# Mutations in an antibody Fv directed at a Crinkler effector domain

The target is a Crinkler effector N-terminal domain-containing protein from the Peronosporaceae, a family of oomycetes. The sequence may represent only one domain of it.

Target sequence: MVKLFCAIVGVAGSAFSVRVDESDSVDDLKKAIKEEKMYLFPADKLQLFLAKKDEGRGAWLTEADVNNGVKDTDGLTPLDVAGAPLNLVDLSAEDVRFRVTKEDIMAKKTPVHVLVVVPEGAVGSASETSKMDQVVQEVHEIGMSTQR

Starting Fv: VH: DVQLQESGPSLVKPSQTLSLTCSVTGDSDRPESWSWIRKFPGNRLEYMGYVNDSGNALYNPSLKSRISITRDTSKNQYYLDLNSVTTEDTATYYCANRDLDYWGQGTLVTVSA VL: DIVLTQSPATLSVTPGNSVSLSCRASQSISSSLHWYQQKSHESPRLLIKAVSTRMSGIPSRFSGSGSGTDFTLSINSVETEDFGMYFCQQDYGLPYTFGGGTKLEIK

Here is the predicted structure of the unmutated complex.
């Protein structure tokens, strides 16, 4: 099992972690993220990127980078081969081995390994409709309960 | 190896709460999402919901008002509570891991007056 | 809910012959379909993940195919240990659902 630190593109302070096996596929990682974040949309609607600068040649992004506004995925390698094992796409236990000092933690220089692009259109229209229906239903139920 | 074991009462009366425990052993440092599944008479399987690594749960909408799935990380135990049971809740109950590749042996719960 | 329809409900076969089990989804589920075996008095056992990925320890006579809405589990040269129930399961959309099962029995 490896622990991967993830963050949502365009959302400051969005860092979270998931645990997967390094032999799991990119699709398995998407499912782990979906269940950790409790997303209602299908996991294959997530777009994942290796959070390593210079198209995988550079350093890992940090929590501080995400908090300062990672707004897009420019210069990052997409994890777009669904069946690819994580240990073959720079997400092995060796690749993600935690080498953080106490000073790094205090400066928020802890690594982020995966950036996640969440689909707005697939969730936005359905979610807004469901929220409005739920609010109307809850108000109706409260009115009936108090009338008892 | 990861081993899962369901435990709890085998007989529950209607209107009571069905409470089951899933105990995970063999690989106690394997934190992931944990699921509950039940199999009705007649071989129909129903996914009930999961609790994730952060302790948050998501439920099958058909059960959302009656179900609670929780965890105790210090005991490596996961719990199912199903409120206000009827005879239609008679089933074999299983716990399983995130990928549904490790399952407990199942426990038959009969709901009868 | 995404409905998975398995056919046939019962499949009688002489050991040594080959069979195919069908699972059809009520909407596209991409490749998010999994196959389970359940023998009498046992828990479900994951055979094939994501349409075609055979789990460790599963004999090579088991194979899966399909995409979208139509999926098939194939068993080449059925052995006596293969008799039992077979379920497909989807995790594309919530709630996750199982098919009604196919009973594989001796002819």
């Amino acid at each position: 099992m490896v622990k991967l630190f993830c963050a949502i593109v365009g959302v400051a302070g969005s860092a979270f972690s998931v645990r997967v096996d390094e032999s799991d596929s990119v699709d398995d990682l998407k499912k782990a993220i979906k269940e950790e974040k409790m997303y209602l949309f299908p996991a294959d609607k997530l777009q994942l990127f290796l959070a390593k600068k210079d198209e995988g040649r550079g350093a890992w992004l940090t929590e501080a980078d995400v908090n300062n506004g990672v707004k897009d995925t420019d210069g990052l390698t997409p994890l777009d081969v669904a069946g690819a094992p994580l240990n073959l796409v720079d997400l092995s236990a060796e690749d993600v081995r935690f080498r953080v000092t106490k000073e790094d933690i205090m400066a928020k220089k802890t690594p982020v390994h995966v950036l996640v692009v969440v689909p707005e259109g697939a969730v936005g229209s359905a979610s807004e409709t469901s929220k409005m229906d739920q609010v109307v239903q809850e108000v109706h139920e409260i009115g009936m309960s108090t009338q008892r | 190896d990861v081993q899962l074991q369901e435990s709890g009462p085998s007989l529950v009366k209607p209107s009571q709460t069905l409470s089951l425990t899933c105990s995970v052993t063999g690989d106690s440092d394997r934190p992931e999402s944990w699921s509950w599944i039940r199999k009705f008479p007649g071989n129909r399987l129903e996914y009930m919901g999961y609790v994730n690594d952060s302790g948050n749960a998501l439920y099958n909408p058909s059960l959302k008002s009656r179900i609670s799935i929780t965890r105790d990380t210090s005991k490596n135990q996961y719990y199912l509570d199903l409120n206000s049971v009827t005879t239609e809740d008679t089933a074999t109950y299983y716990c399983a891991n995130r990928d549904l590749d490790y399952w407990g042996q199942g426990t038959l719960v009969t709901v009868s007056a | 809910d995404i409905v998975l329809t398995q056919s046939p409900a019962t499949l009688s076969v002489t050991p040594g012959n080959s069979v195919s089990l069908s699972c059809r989804a009520s909407q596209s589920i991409s490749s998010s379909l999994h196959w389970y075996q359940q023998k009498s008095h046992e828990s479900p056992r994951l055979l094939i993940k994501a349409v075609s990925t055979r789990m460790s320890g599963i004999p090579s006579r088991f194979s899966g195919s399909g995409s979208g809405t139509d999926f098939t589990l194939s068993i080449n040269s059925v052995e006596t240990e293969d008799f039992g129930m077979y379920f497909c399961q989807q995790d594309y959309g919530l709630p996750y659902t199982f098919g009604g099962g196919t009973k594989l029995e001796i002819k």

The site centers on an acid-rich helix running through D28, K31, E35 and E36, flanked by a strand bearing R19 and a hydrophobic loop containing M38, L40, F41 and P42. Binder residues carry H: for the heavy chain or L: for the light chain, and target residues have no prefix. Numbering is sequential along each chain and follows no antibody scheme.

All structures and outcomes are computed, and none is confirmed by experiment. Each mutant is built on, and compared with, the baseline, meaning the best design so far.

## 1. H:D53M + L:K49Y + L:Y96K

In the starting design, the backbone of H:D53 hydrogen-bonds to E36, framework residue L:K49 forms a salt bridge with D28, and L:Y96 hydrogen-bonds to E35. Modeling suggests that mutating all three greatly loosens binding. No reliable pose emerges, and because three helix-facing positions change at once, the cause cannot be assigned.

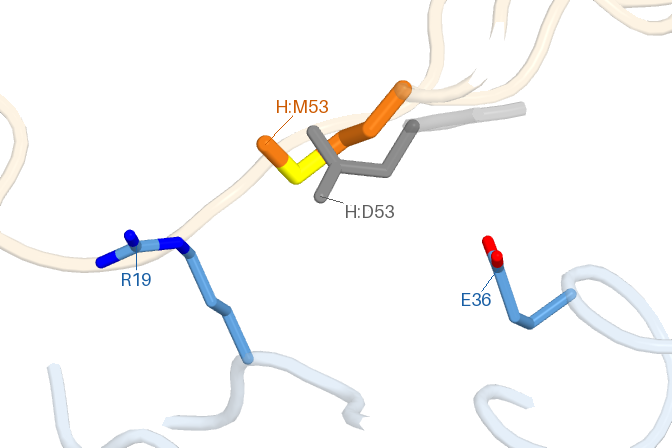
H:D53M beside R19 and E36, with the old side chain in gray, the new one in orange and target residues in blue. These views use one predicted model apiece and draw its polar contacts as dashes; only those that persist from model to model count as bonds in the text.

## 2. H:P31W + H:S54H + H:L58M + L:L94Q

H:P31 grazes R19, H:S54 hydrogen-bonds to E36, H:L58 rests against M38, and L:L94 against L40. The computed verdict is essentially unchanged binding, and the baseline stays.

In a shifted pose, H:W31 lies against R19, H:H54 keeps the E36 bond, H:M58 reaches both M38 and L40, and H:S33 gains a hydrogen bond to E35. L:Q94 leaves L40 and only brushes K34, so gains and losses may cancel.

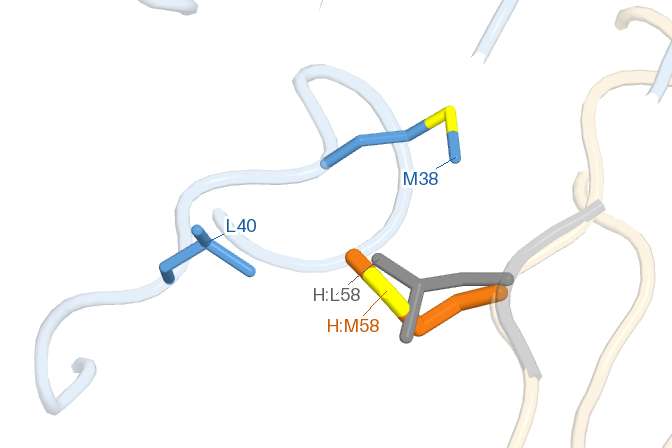
H:L58M with M38 and L40.

## 3. H:Y50Q + H:S54A + L:L94F

H:Y50 lies against E35 and hydrogen-bonds to its backbone, H:S54 bonds to E36, and L:L94 contacts L40. Predicted binding worsens sharply, with no dependable placement of the Fv. Losing both the aromatic ring and the serine hydroxyl may weaken the hold on the helix, although the bulkier phenylalanine could also contribute.

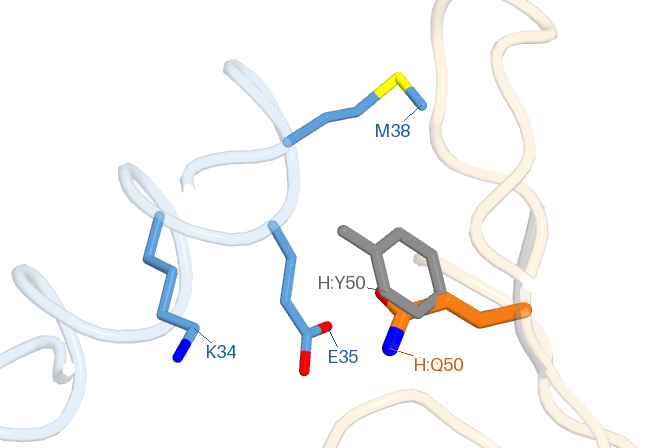
H:Y50Q with K34, E35 and M38.

## 4. H:R30E + H:D53L + L:L94P + L:Y96K

H:R30 touches M1, H:D53 bonds to E36 through its backbone, L:L94 contacts L40, and L:Y96 hydrogen-bonds to E35. Engineered into the baseline, these mutations tighten modeled binding, and all four are carried forward.

H:E30 now lies against R19, H:L53 keeps the backbone bond and adds contact with V18, L:P94 still covers L40, and L:K96 forms a salt bridge with E35. As the pose shifts, H:S54 gains a backbone bond to E36 and H:D99 moves away from the like-charged D28, while the H:N52 bond to the E35 backbone and the H:R98–D24 salt bridge disappear.

Better charge matching is a plausible explanation, though no mutation is isolated. L:Y96K also appears in mutant 1, so it is evidently tolerable in the right company.

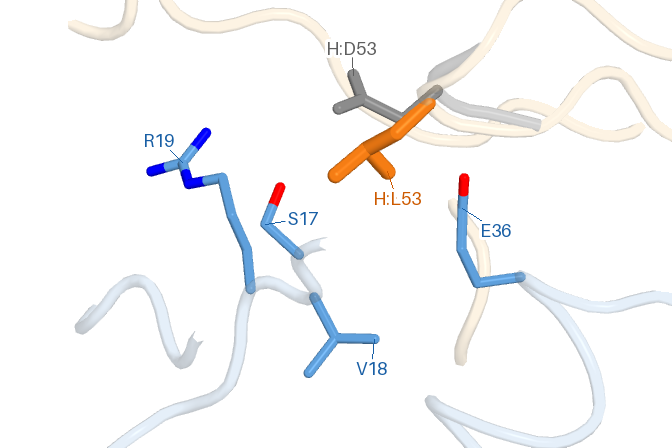
H:D53L with S17, V18, R19 and E36.

## 5. H:Y50E + H:R98E + L:P94E

H:Y50 contacts E35 and M38 and bonds to the E35 backbone. H:R98 bonds to the R19 backbone and lies against A32 and E35, while L:P94 covers L40. The triple change is predicted to hurt binding severely and yields no credible complex. Two of the new carboxylates replace side chains touching E35, making repulsion a likely contributor.

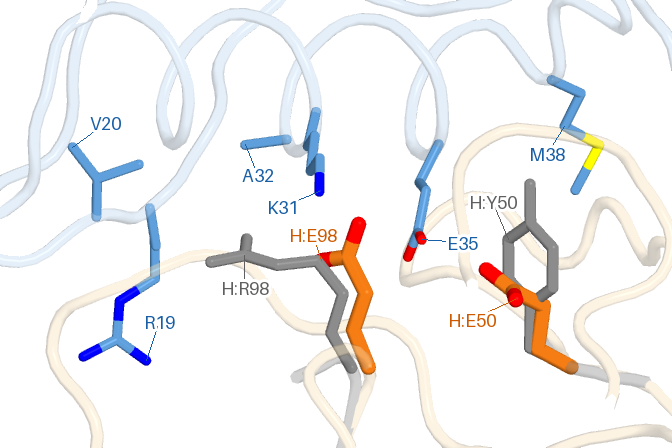
H:R98E and H:Y50E with R19, K31, A32, E35 and M38.

## 6. H:N52D

H:N52, in CDR-H2, sits against E36 and hydrogen-bonds to its backbone. The mutant falls far below the baseline in predicted binding and has no trustworthy pose. Aspartate is nearly the same shape as asparagine, so the likely faults are the lost amide donor and a negative charge beside E36.

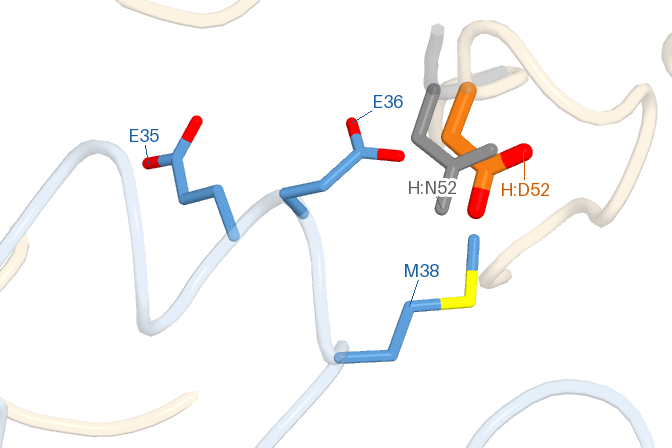
H:N52D with E35, E36 and M38.

## 7. L:V51A

L:V51, in CDR-L2, makes no persistent contact with the target. The modeled complex suggests that alanine leaves binding about the same, and the mutation is not kept. The pose shifts, but the alanine also stays clear of the target, consistent with a position outside the interface.

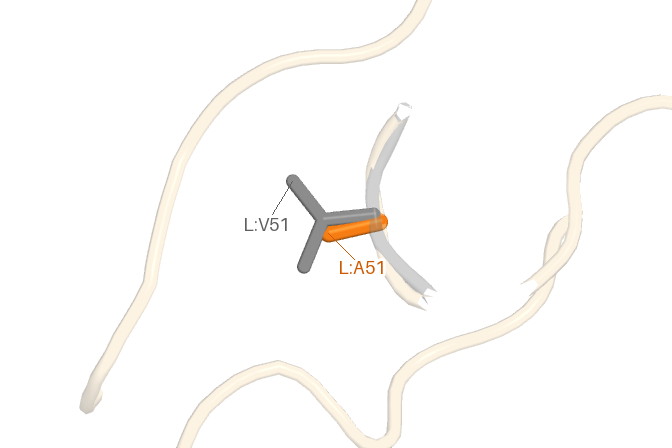
L:V51A, with no target residue close enough to draw.

## 8. H:D29I + H:D101S + L:G93L

None of H:D29, H:D101 and L:G93 touches the target steadily. The computed verdict on replacing them is improved binding, and this mutant becomes the baseline.

The pose adjusts, and L:L93 settles against F41 and P42, offering a nonpolar side chain to the hydrophobic loop. H:I29 and H:S101 remain out of contact. The leucine is the most visible explanation, but removing two negative charges from a binder facing an acidic helix may also help.

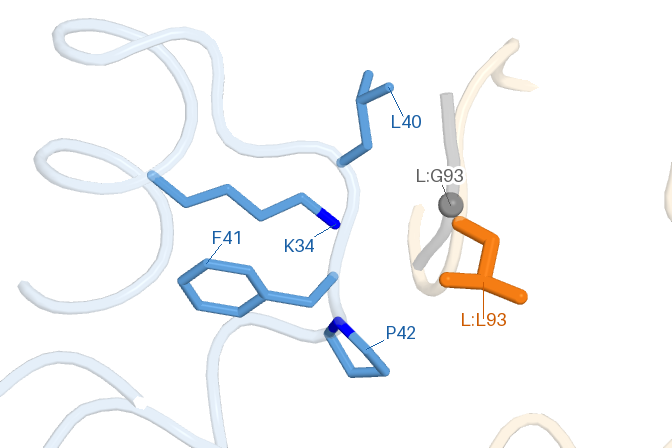
L:G93L with K34, L40, F41 and P42.

## 9. H:P31F + H:L53Y + L:L93Q + L:P94E

H:P31 bonds through its backbone to R19, and H:L53 contacts V18 and R19 while keeping its backbone bond to E36. L:L93 and L:P94 together cover L40, F41 and P42. With all four replaced, predicted binding worsens greatly.

In the altered pose, H:F31 lies against R19, and H:Y53 hydrogen-bonds to S17 and touches E36, but both backbone bonds are gone, as is a salt bridge from H:E30 to R19. L:Q93 only skims K34 and L40. L:E94 pairs with K34 and stays on L40, which H:L58 now also reaches. The new contacts apparently cannot repay the lost bonds and the lost cover on F41 and P42.

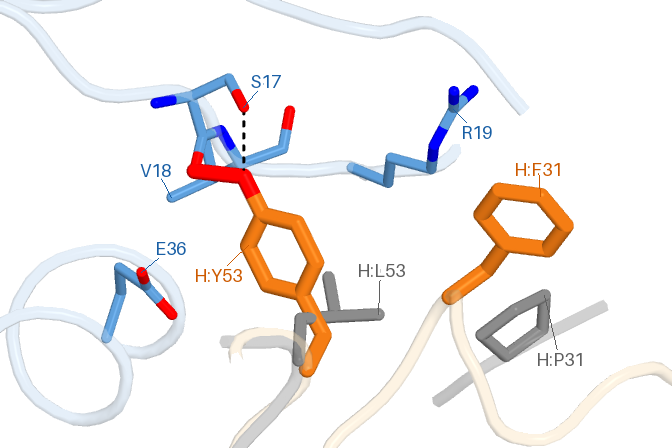
H:L53Y and H:P31F with S17, V18, R19 and E36.

## 10. H:Y50V + H:N56Y + L:S30R + L:K49L

H:Y50 holds E35 through packing and a bond to its backbone, H:N56 contacts M38, L:S30 grazes D44, and L:K49 forms salt bridges with D24 and D28. Introduced together, the mutations greatly loosen predicted binding, leaving no well-defined pose. Valine and leucine cannot reproduce the polar contacts they replace. Every mutant lacking H:Y50 fares badly, although each carries other mutations too.

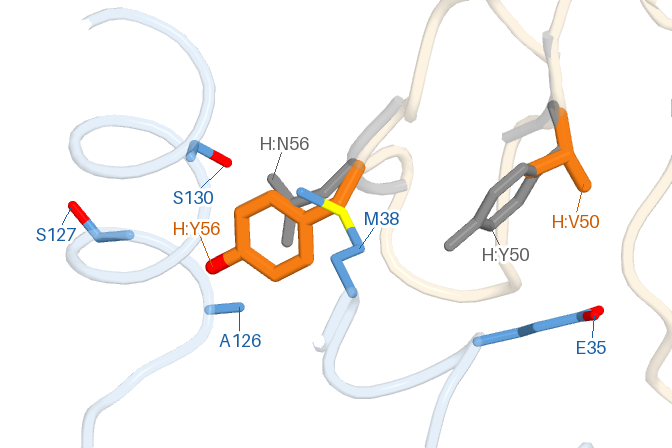
H:N56Y and H:Y50V with E35, M38, A126, S127 and S130.

## 11. H:N52P

H:N52 still lies against E36 and bonds to its backbone. The change to proline is predicted to hurt binding badly, and the Fv finds no reliable position. Proline cannot donate a hydrogen bond and may distort CDR-H2. Together with H:N52D, this points to a need for the asparagine amide.

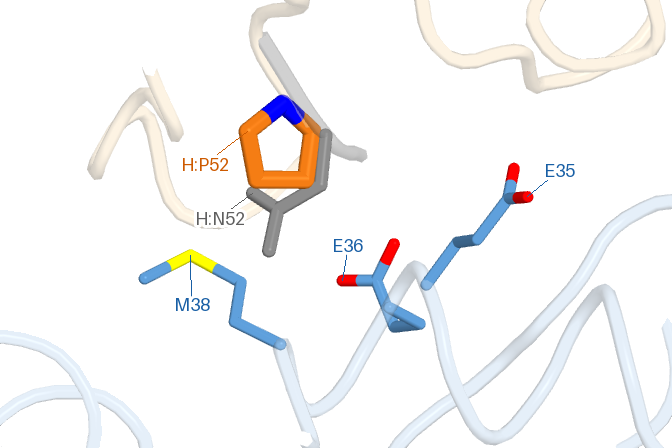
H:N52P with E35, E36 and M38.

## 12. L:S30V

L:S30, in CDR-L1, makes only glancing contact with D44. The valine mutant underperforms the baseline in predicted binding. The pose shifts and the contact remains marginal, so the contacts do not explain the loss. A small polar residue may simply suit this edge better.

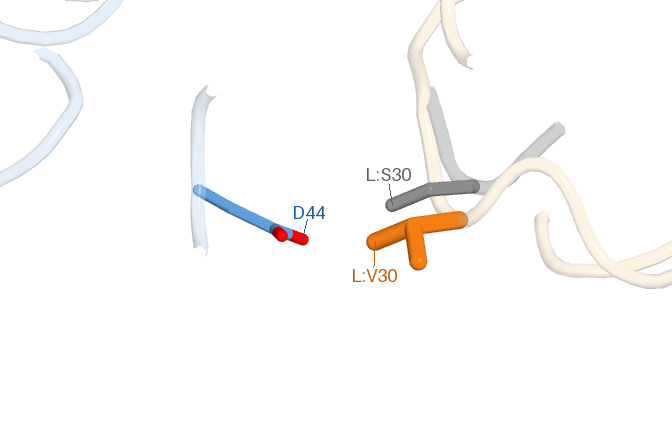
L:S30V with D44.

## 13. H:N56R

H:N56 rests against M38. Modeling suggests that arginine here loosens binding drastically, and no convincing complex forms. A long, charged side chain may fit poorly beside the methionine. The tyrosine in mutant 10 is also bulky, but only this mutant isolates the position.

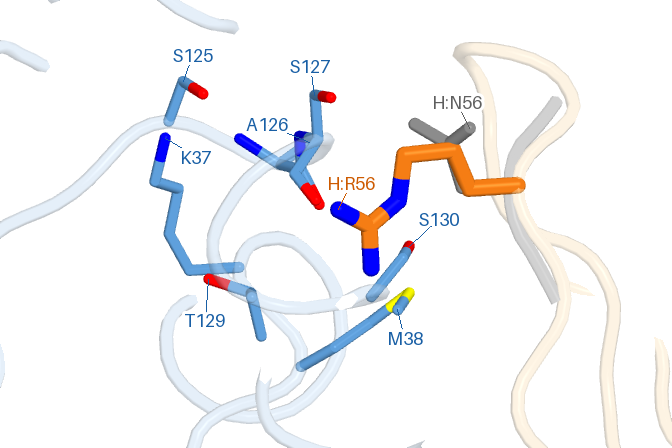
H:N56R with K37, M38 and the target segment from S125 to S130.

## 14. H:R98M

H:R98, in CDR-H3, lies against A32 and E35 and forms a salt bridge with E35. The computed verdict on methionine is reduced binding. H:M98 still touches E35, and the shifted pose brings H:L53 against E36, but the salt bridge and the A32 contact are lost. Positive charge appears to matter here, in keeping with mutant 5.

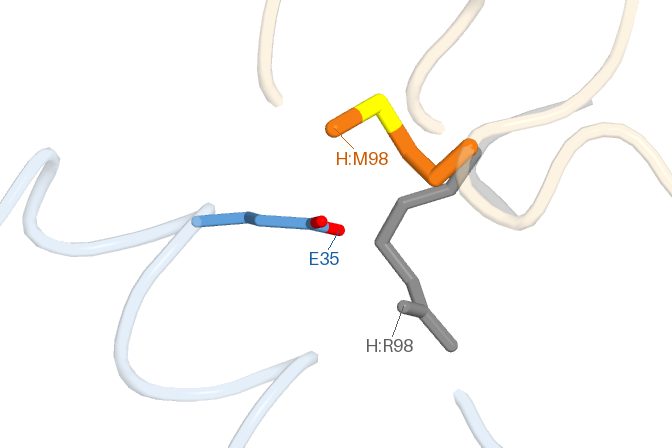
H:R98M with E35.

## 15. H:W34V

H:W34, in CDR-H1, has no lasting contact with the target. With valine in its place, predicted binding improves, and the mutation enters the baseline.

H:V34 does not touch the target either. The pose shifts so that H:Y50 and H:N52 gain contact with M38 and H:L53 with E36, while H:E30 loses its salt bridge with R19. The effect is presumably indirect, with the smaller residue letting CDR-H2 settle differently.

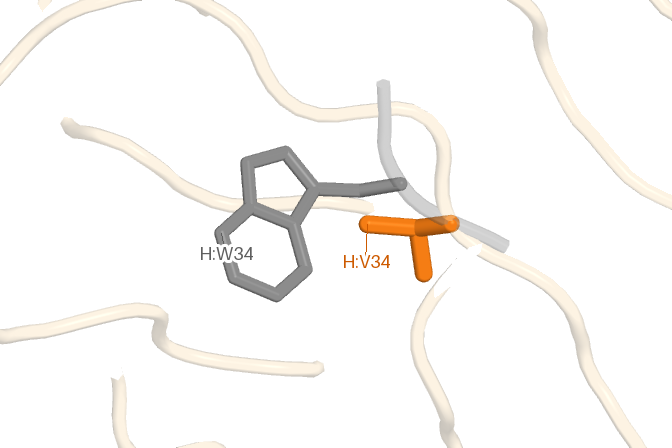
H:W34V, with no target residue near enough to be shown.

## 16. L:K49H

L:K49 forms salt bridges with both D24 and D28. Placed in the baseline, histidine roughly preserves modeled binding and is not retained. In a shifted pose, L:H49 lies against D28 and hydrogen-bonds to it. A polar partner for D28 therefore seems sufficient without the two salt bridges.

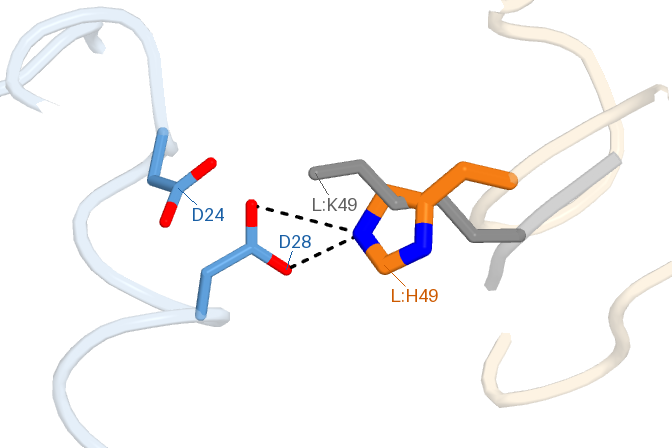
L:K49H with D24 and D28.

## 17. H:E30Y

H:E30 now forms a salt bridge with K3. The change to tyrosine is about neutral for predicted binding, so the baseline stands. The pose moves and H:Y30 lies against K3 and R19, where aromatic packing on the long basic side chains may make up for the lost charge pair.

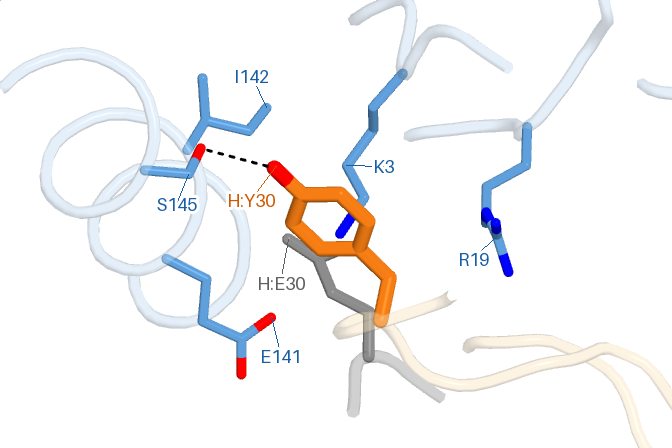
H:E30Y with K3, R19, E141, I142 and S145.

## The final design and what the target favors

The best design is mutant 15, which carries H:D29I + H:R30E + H:W34V + H:D53L + H:D101S + L:G93L + L:L94P + L:Y96K. Its interface is modeled with confidence, and its predicted binding is far better than that of the start.

Final Fv: VH: DVQLQESGPSLVKPSQTLSLTCSVTGDSIEPESVSWIRKFPGNRLEYMGYVNLSGNALYNPSLKSRISITRDTSKNQYYLDLNSVTTEDTATYYCANRDLSYWGQGTLVTVSA VL: DIVLTQSPATLSVTPGNSVSLSCRASQSISSSLHWYQQKSHESPRLLIKAVSTRMSGIPSRFSGSGSGTDFTLSINSVETEDFGMYFCQQDYLPPKTFGGGTKLEIK

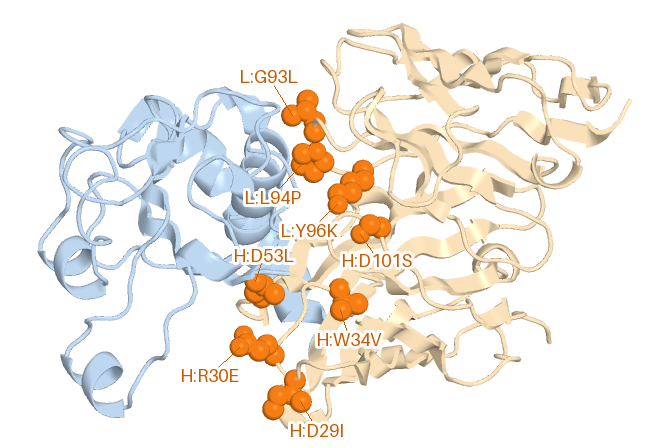
The final complex, with the target in pale blue, the binder in pale orange and side chains that differ from the start as orange spheres.

On the helix, the predictions favor hydrogen-bond donors and positive charge. H:R98 and L:K96 pair with E35, H:Y50 bonds to its backbone, and H:N52, H:L53 and H:S54 hold E36. H:N52 tolerates neither replacement tried. L:D91 pairs with K31, and either lysine or histidine at L:49 serves D28.

On the flanks, they favor nonpolar packing: H:L53 on V18, H:L58 on M38, L:P94 on L40, and L:L93 on F41 and P42, although these are never tested singly. H:E32 pairs with R19, and H:30 accepts glutamate or tyrosine beside K3. Away from the target, valine is preferred to tryptophan at H:34.

The predictions argue against new acidic residues beside E35 and E36, loss of the charge at H:98, arginine at H:56 and valine at L:30. Replacing H:Y50, or making both L:93 and L:94 polar, also looks risky, though that evidence comes only from combined mutations.